# Side-chain replacements in a minibinder for an SRPBCC family protein

The target is an SRPBCC family protein from Microbacterium, possibly a single domain of it. The binder is a helical protein of 69 residues.

Target sequence: MPTRTLRNEFTLPVPARAVFDHVRDPRSYVGLSPLVIAVSDIEPLDGGFRYRAVERVPIVGRWTYDNPLRITLFGDGDGPFVVHGGVASNGGVHVDYRYDIADEGAGCRVVDVVTLHTPFGLTRFAASRARAVQQGRPAVLARRLVGD

Starting binder: SDEEEAKRWYREEVGVEDEARLERAARAFLRLHRRKVFSEAAIMVSLYALAGERERAREHLRRFLEEQQ

Predicted complex (target, then binder):
Amino acid sequence: MPTRTLRNEFTLPVPARAVFDHVRDPRSYVGLSPLVIAVSDIEPLDGGFRYRAVERVPIVGRWTYDNPLRITLFGDGDGPFVVHGGVASNGGVHVDYRYDIADEGAGCRVVDVVTLHTPFGLTRFAASRARAVQQGRPAVLARRLVGD
Amino acid sequence: SDEEEAKRWYREEVGVEDEARLERAARAFLRLHRRKVFSEAAIMVSLYALAGERERAREHLRRFLEEQQ
């Protein structure tokens, strides 16, 4: 199964713990990935959660499809922090994700790594979409955690 | 119309030429969409079309239409 790894690194003017507490909550992902519109069925696991999400994606002309996702999320650390897990979606695409979050000066540094596993022929498309989401995420986090 | 717009998408993005097949695809998709019913085959048609993999998209369309018989 083809794989592709994408990495983004950014800083935020908030403590690492603030970012950690936000991104280890399954509910934070609504709108953090622009297409994710709902999160449900949050079940505790050892060190984290298993849950479901829904992406609303355009699929034929102007029509959309609500794509179900099955997600695991784990949080660890007392500084530096790690948030990681997996996302399984229809069409045989799954994603392993990891945030490394550490204090830096008066703020924090975040390293965002995703590894895509795709069916043959879908890697370039899936990577392009995932990169766009990854590159947009710092601005969303800044609005949520810094701006009032 | 919705049907004509969906047929145009299948014609242009998947490369379907047969009018009867275009009608079946559009109607099946719109019925599922209206009822909020999931079809993995229909999703795969769209994913492969968006990826520029038309031959694979058409393969999944055949599966979709068989599913809807």
């Amino acid at each position: 199964m083809p794989t592709r790894t994408l990495r983004n690194e950014f800083t935020l003017p908030v403590p690492a713990r603030a970012v950690f507490d936000h991104v280890r909550d399954p509910r934070s992902y609504v709108g953090l990935s622009p297409l994710v519109i709902a999160v449900s069925d949050i079940e505790p696991l050892d060190g984290g959660f298993r849950y479901r999400a829904v992406e609303r994606v355009p699929i034929v002309g102007r029509w959309t499809y609500d794509n179900p996702l099955r997600i695991t999320l784990f949080g660890d650390g007392d500084g530096p922090f790690v948030v990681h897990g997996g996302v399984a979606s229809n069409g045989g695409v799954h994603v392993d994700y990891r945030y490394d979050i550490a204090d830096e000066g008066a703020g924090c540094r975040v390293v965002d790594v995703v590894t895509l596993h795709t069916p043959f022929g879908l890697t370039r498309f899936a990577a392009s979409r995932a990169r766009a989401v990854q590159q947009g995420r710092p601005a969303v986090l800044a609005r949520r955690l810094v701006g009032d | 119309s919705d049907e004509e717009e969906a047929k145009r998408w299948y014609r242009e993005e998947v490369g379907v030429e047969d009018e009867a097949r275009l009608e079946r695809a559009a109607r099946a998709f719109l019925r599922l969409h209206r009822r909020k019913v999931f079809s993995e085959a229909a999703i795969m048609v769209s994913l492969y079309a968006l990826a520029g993999e038309r031959e694979r998209a058409r393969e999944h369309l055949r599966r979709f239409l068989e599913e809807q018989q």

The target's site comprises strands and a loop from Pro58 to Tyr65, a patch from Asn90 to Gly92, and a loop and helix from Pro119 to Phe125. Every structure and binding effect described here is computed, not measured.

Replaced residues always belong to the binder. Each mutant is made from, and compared with, the best design so far, called the parent.

## Leucine in place of Trp9

Trp9, in helix 1, packs against the target's Val60 and Gly61. Is this replacement affinity-enhancing, affinity-reducing or affinity-neutral?

Prediction: Strongly affinity-reducing. No reliable binding arrangement emerges. Leucine may be a poor substitute for the broad, flat ring.

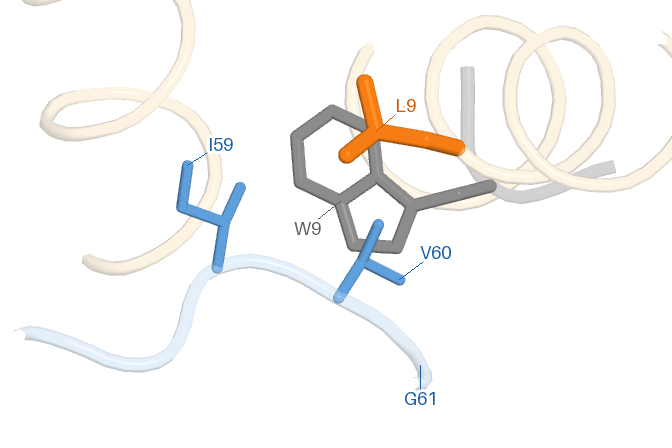
Leucine in place of Trp9 near Ile59, Val60 and Gly61, with the old side chain gray, the new one orange and target residues blue. Here and below, any dashes link polar atoms that lie close in one sampled model; the text goes by what most predictions agree on, which may be fewer bonds.

## Valine in place of Ala51

Ala51, in helix 3, touches the target's Phe125. Would this mutant be preferred over the parent?

Prediction: No, the parent binds better. Val51 reaches the target's Leu122 as well as Phe125, and binder Glu40 meets target Gly91. Despite these gains, a branched side chain may fit awkwardly here, and valine suits helices less than alanine does.

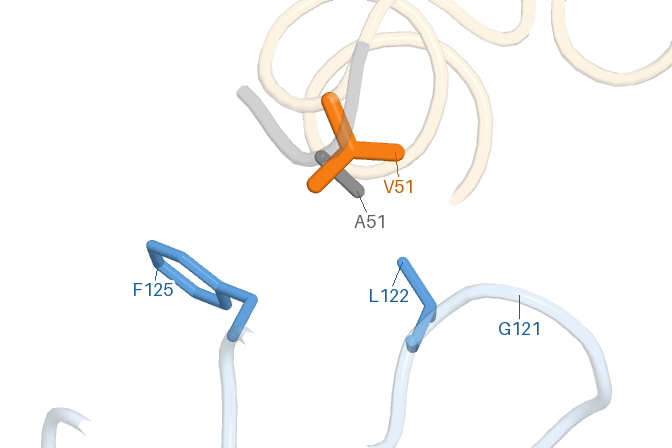
Valine in place of Ala51, with target Gly121, Leu122 and Phe125.

## Asparagine in place of Leu30

Leu30, in helix 2, rests against the target's Trp63. Does the mutant hold on as well as before?

Prediction: No, far less well. The model finds no convincing complex, probably because a short polar amide covers the tryptophan ring poorly.

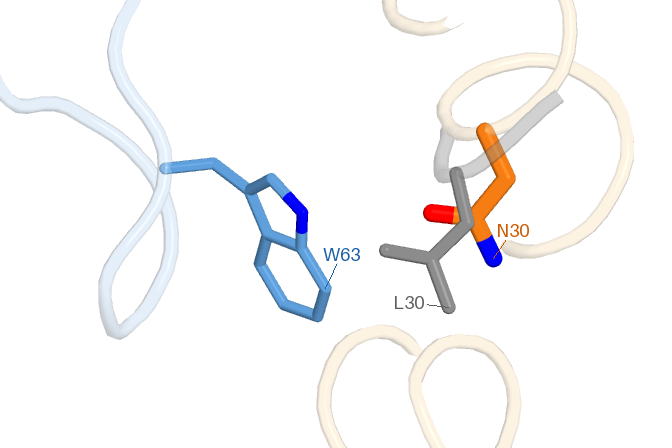
Asparagine in place of Leu30, with target Trp63.

## Leucine in place of Phe29

Phe29, in helix 2, contacts the target's Ile59, Val60 and Trp63. How does leucine change affinity?

Prediction: It probably lowers it sharply. No dependable pose remains. Being hydrophobic seems insufficient, and bridging these residues may take an aromatic ring.

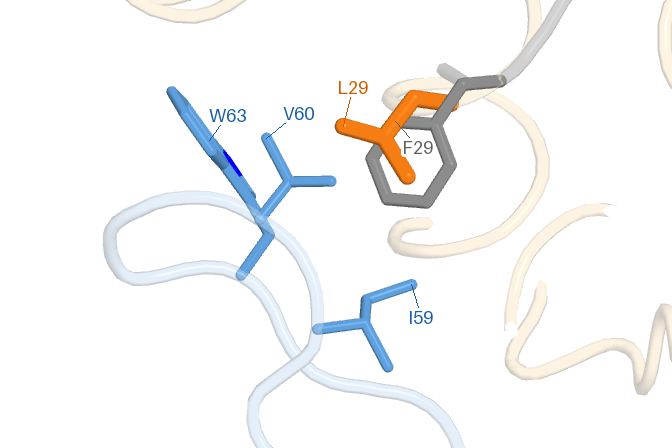
Leucine in place of Phe29, with target Ile59, Val60 and Trp63.

## Arginine in place of Asp2, tryptophan in place of Ala51

Asp2, in helix 1, forms a salt bridge with the target's Arg62 and touches Trp63. Ala51 meets target Phe125. What would you expect this pair to do to binding?

Prediction: Probably weaken it greatly. The binder cannot be placed with confidence. Arg2 could repel Arg62 and Trp51 could crowd the target's helix, but their effects cannot be separated.

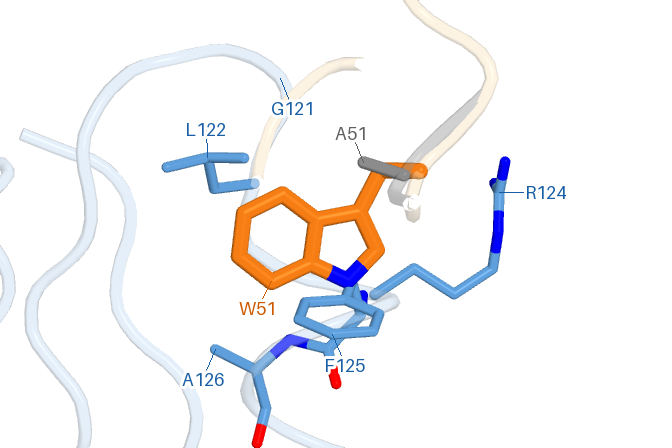
Tryptophan in place of Ala51, laid onto the parent's pose, with target Gly121, Leu122, Arg124, Phe125 and Ala126.

## Lysine in place of Phe38

Phe38, in a loop, packs against the target's Tyr65 and Asn90. How does lysine change binding?

Prediction: It erodes binding. Lys38 keeps Tyr65 but loses Asn90. A charged tip may suit this spot less than a nonpolar side chain.

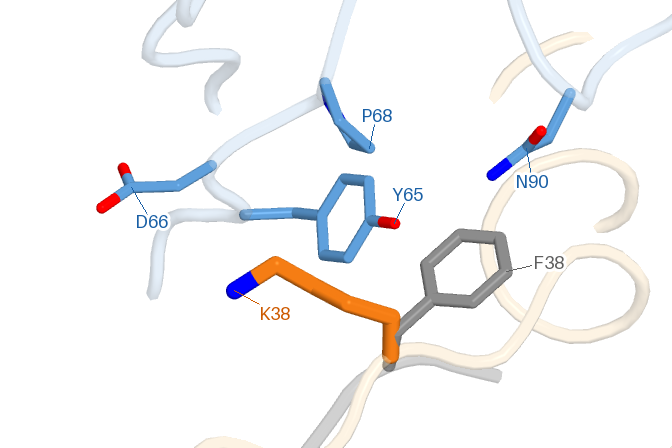
Lysine in place of Phe38, with target Tyr65, Asp66, Pro68 and Asn90.

## Leucine in place of Arg56

Arg56, in helix 4, packs against the target's Phe120 and hydrogen-bonds to its backbone. Is leucine affinity-enhancing, affinity-reducing or affinity-neutral?

Prediction: Affinity-enhancing, and this mutant becomes the parent. Leu56 keeps the packing without the hydrogen bond. An uncharged, greasy neighbor may suit Phe120 well enough to outweigh that loss.

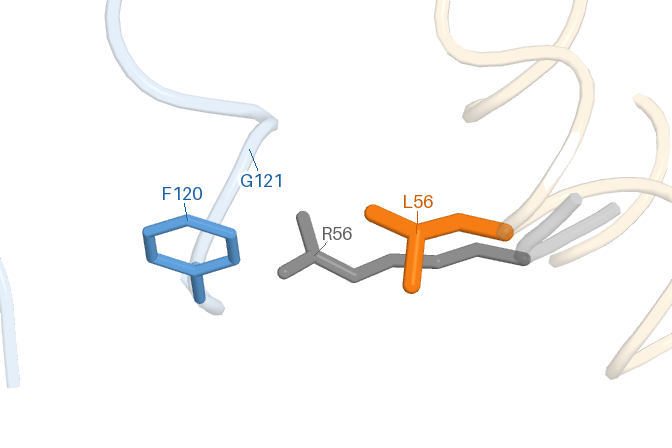
Leucine in place of Arg56, with target Phe120 and Gly121.

## Valine in place of Trp9

Trp9 lies against the target's Val60 and Gly61. Would the valine mutant be preferred for engaging the target?

Prediction: No, the parent binds better. Val9 retains only Val60. Binder Leu50 gains target Ile59, but the Glu5 salt bridge to target Arg62, Tyr10's contact with target Val60 and Ser46's hydrogen bond to the Ile59 backbone disappear. The large ring may help seat this whole region.

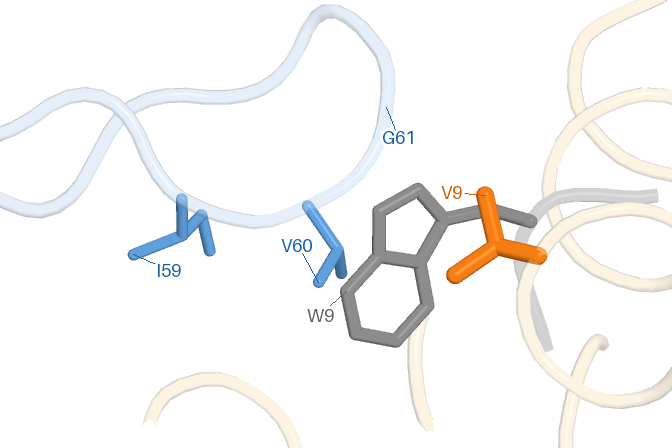
Valine in place of Trp9, with target Ile59, Val60 and Gly61.

## Glutamine in place of both Glu40 and His60

Neither Glu40, in helix 3, nor His60, in helix 4, touches the target consistently. Does this mutant hold on as well as the parent?

Prediction: No, less well. Gln40 grazes the target's Asn90, while Gln60 makes no lasting contact. These contacts do not explain the decline.

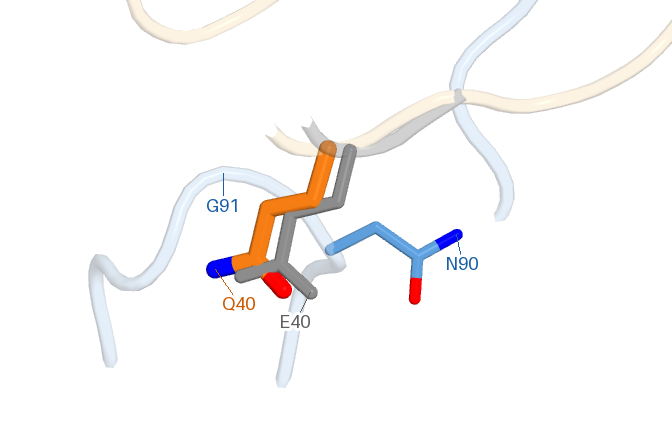
Glutamine in place of Glu40, with target Asn90 and Gly91.

## Valine in place of Ala6, leucine in place of Phe38

Ala6, in helix 1, touches the target's Trp63, and in this parent Phe38 rests on target Tyr65. How does the pair change affinity?

Prediction: It probably raises it, making this the new parent. Val6 reaches both Val60 and Trp63 on the target, while Leu38 only brushes Ile59 and Tyr65. The binder's Glu5, Trp9 and Tyr10 lose packing against target Arg62, Gly61 and Val60, respectively. Valine may fill a hydrophobic gap, though neither replacement is tested alone.

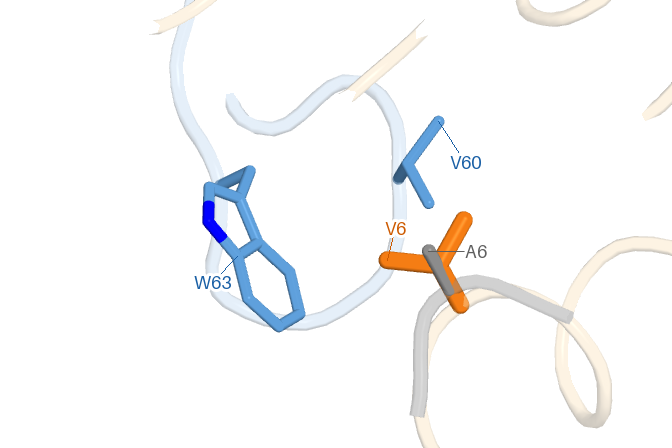
Valine in place of Ala6, with target Val60 and Trp63.

## Methionine in place of Val6, threonine in place of Trp9

Val6 contacts the target's Val60 and Trp63, and Trp9 now contacts just Val60. What would you expect to happen to binding?

Prediction: It probably weakens greatly. Both new residues keep those partners, and binder Glu5 and Leu50 gain packing on target Arg62 and Ile59, but Ser46 loses its hydrogen bond. Removing the tryptophan fits the earlier setbacks, although methionine may contribute.

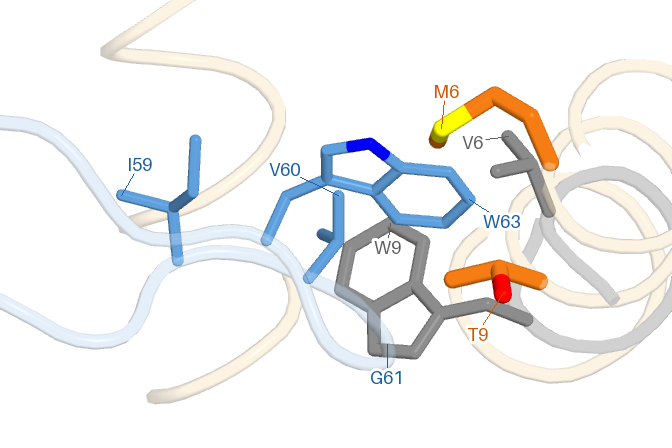
Methionine in place of Val6 and threonine in place of Trp9, with target Ile59, Val60, Gly61 and Trp63.

## Glutamine in place of Phe29, tyrosine in place of Leu38

Phe29 spans the target's Ile59, Val60 and Trp63, while Leu38 lightly touches Ile59 and Tyr65. Briefly, how does this pair change binding?

Prediction: It erodes binding severely. Gln29 merely skims Ile59, Tyr38 moves to target Pro68 and Asn90, and binder His33 picks up Ile59. Losing the ring at position 29 is a plausible cause, but tyrosine may share the blame.

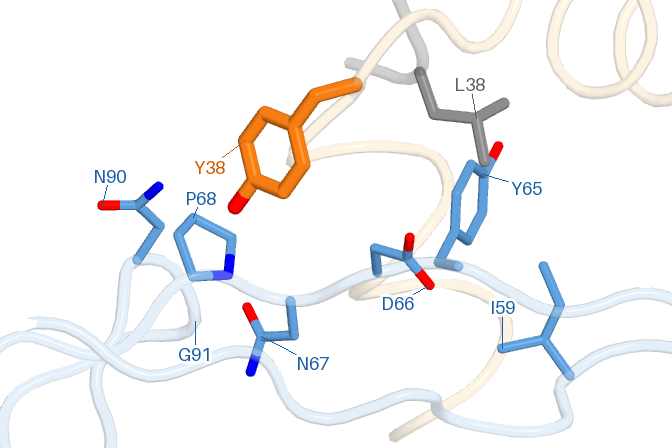
Tyrosine in place of Leu38, with target Ile59, Tyr65, Asp66, Asn67, Pro68, Asn90 and Gly91.

## Glutamine in place of Glu40, glycine in place of Ala49

Both sit in helix 3, where Glu40 now grazes the target's Gly91 and Ala49 has no regular target partner. Is the pair affinity-enhancing, affinity-reducing or affinity-neutral?

Prediction: Affinity-enhancing, so it is carried forward. Gln40 brushes target Asn90, Gly91 and Gly92, Gly49 stays out of contact, and binder Leu47 gains Gly91. The helix may settle differently, but Gln40 also appears in an earlier, poorer mutant, so neither replacement earns sole credit.

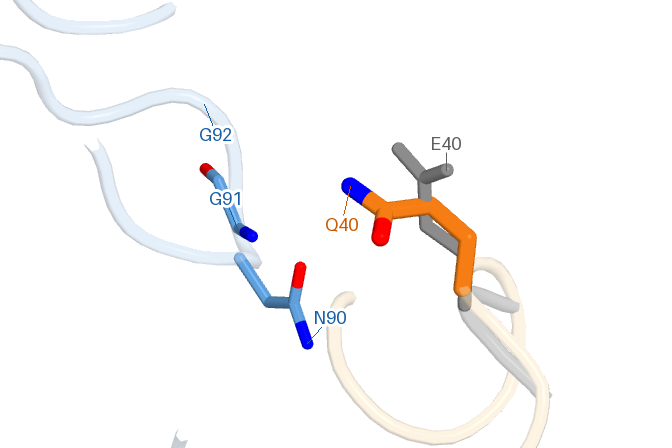
Glutamine in place of Glu40, with target Asn90, Gly91 and Gly92.

## Glutamine in place of Leu32, alanine in place of Ser46

Leu32, in helix 2, has no lasting target contact. Ser46, in helix 3, touches the target's Ile59 and hydrogen-bonds to its backbone. Would this mutant be preferred?

Prediction: No, the two bind about equally, and the parent stays. Gln32 remains out of contact. Ala46 loses the bond but still packs on Ile59, and binder Leu50 joins it, perhaps compensating.

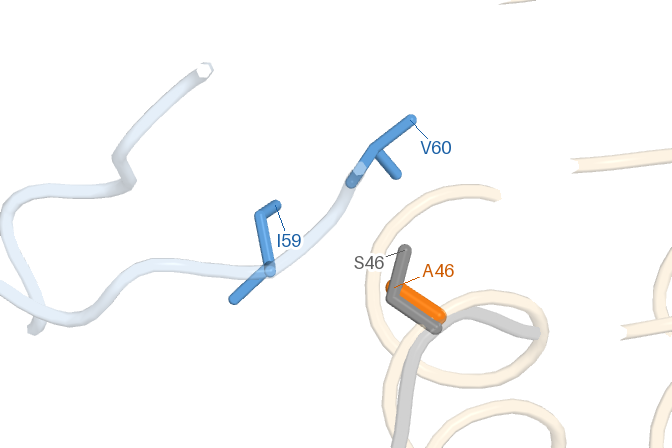
Alanine in place of Ser46, with target Ile59 and Val60.

## Glutamine in place of Leu32

Here Leu32, which lies off the interface, is replaced alone. Does the mutant hold on as well as before?

Prediction: No, far less well. Gln32 makes no stable target contact, yet binder Ser46 loses its hydrogen bond and Leu47 loses target Gly91. Leucine may support the binder's fold. Ala46 apparently offsets the harm in the previous mutant, for reasons the contacts leave unclear.

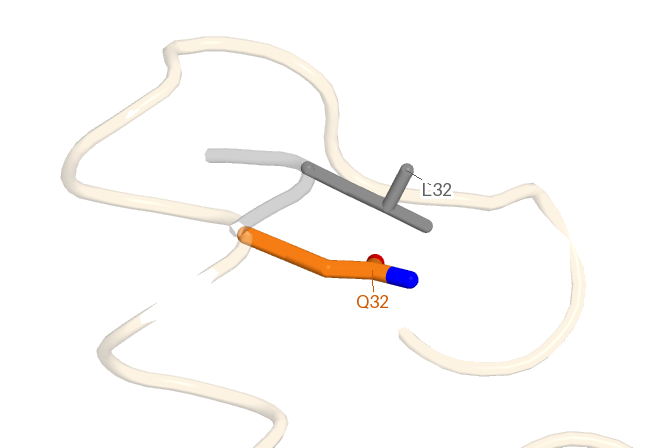
Glutamine in place of Leu32, with no target residue close enough to draw.

## Serine in place of Trp9, glutamine in place of Ala51

Trp9 packs against the target's Val60, and Ala51 against its Phe125. How do these replacements change affinity?

Prediction: They probably lower it sharply. The binder shifts, leaving Ser9 skimming target Val60 and Gly61, and Gln51 skimming Phe125. Binder Leu47 loses target Gly91 and Leu122, and Tyr48 loses its hydrogen bond to target Phe120. Both positions have resisted change before, so either could be responsible.

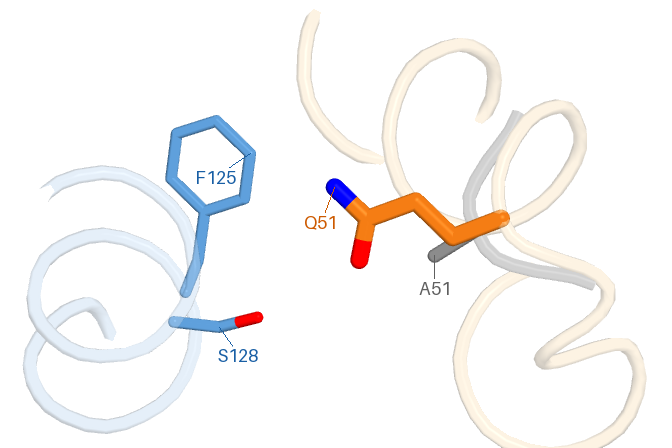
Glutamine in place of Ala51, with the parent laid onto the new pose beside target Phe125 and Ser128.

## The final design

The best design carries valine in place of Ala6, leucine in place of Phe38 and Arg56, glutamine in place of Glu40, and glycine in place of Ala49. It is predicted to bind far better than the starting design, with a confidently modelled interface.

Final binder: SDEEEVKRWYREEVGVEDEARLERAARAFLRLHRRKVLSQAAIMVSLYGLAGERELAREHLRRFLEEQQ

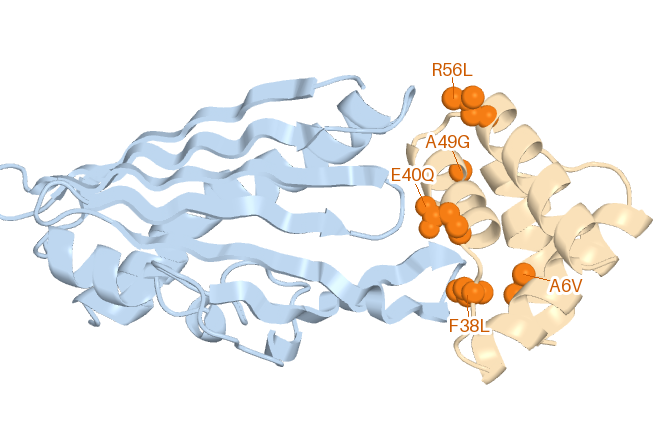
The final complex, with the target pale blue, the binder pale orange and the side chains that differ from the start as orange spheres.

## What this target wants

The predictions favor hydrophobic cover for the target's Ile59, Val60 and Trp63: aromatic rings at binder positions 9 and 29, leucine at 30, and valine at 6, which arrives together with a nonpolar leucine at 38 beside target Tyr65. The binder's acidic Asp2 and Glu5 pair with target Arg62, while His33, Ser46 and Tyr48 hydrogen-bond to the target's backbone at Thr64, Ile59 and Phe120, respectively.

Along helix 3, the modelled interface uses hydrophobic residues: Ile43 on target Tyr65, Met44 and Leu47 on Gly91, Leu47 and Tyr48 on Leu122, and Leu50 and a small Ala51 on Phe125. Leucine is favored over arginine at binder position 56, although it is not among the final design's firm contacts.

The predictions argue against shrinking the binder's Trp9 or Phe29, enlarging Ala51, putting lysine at 38, and introducing a polar residue at 30 or, on its own, at 32.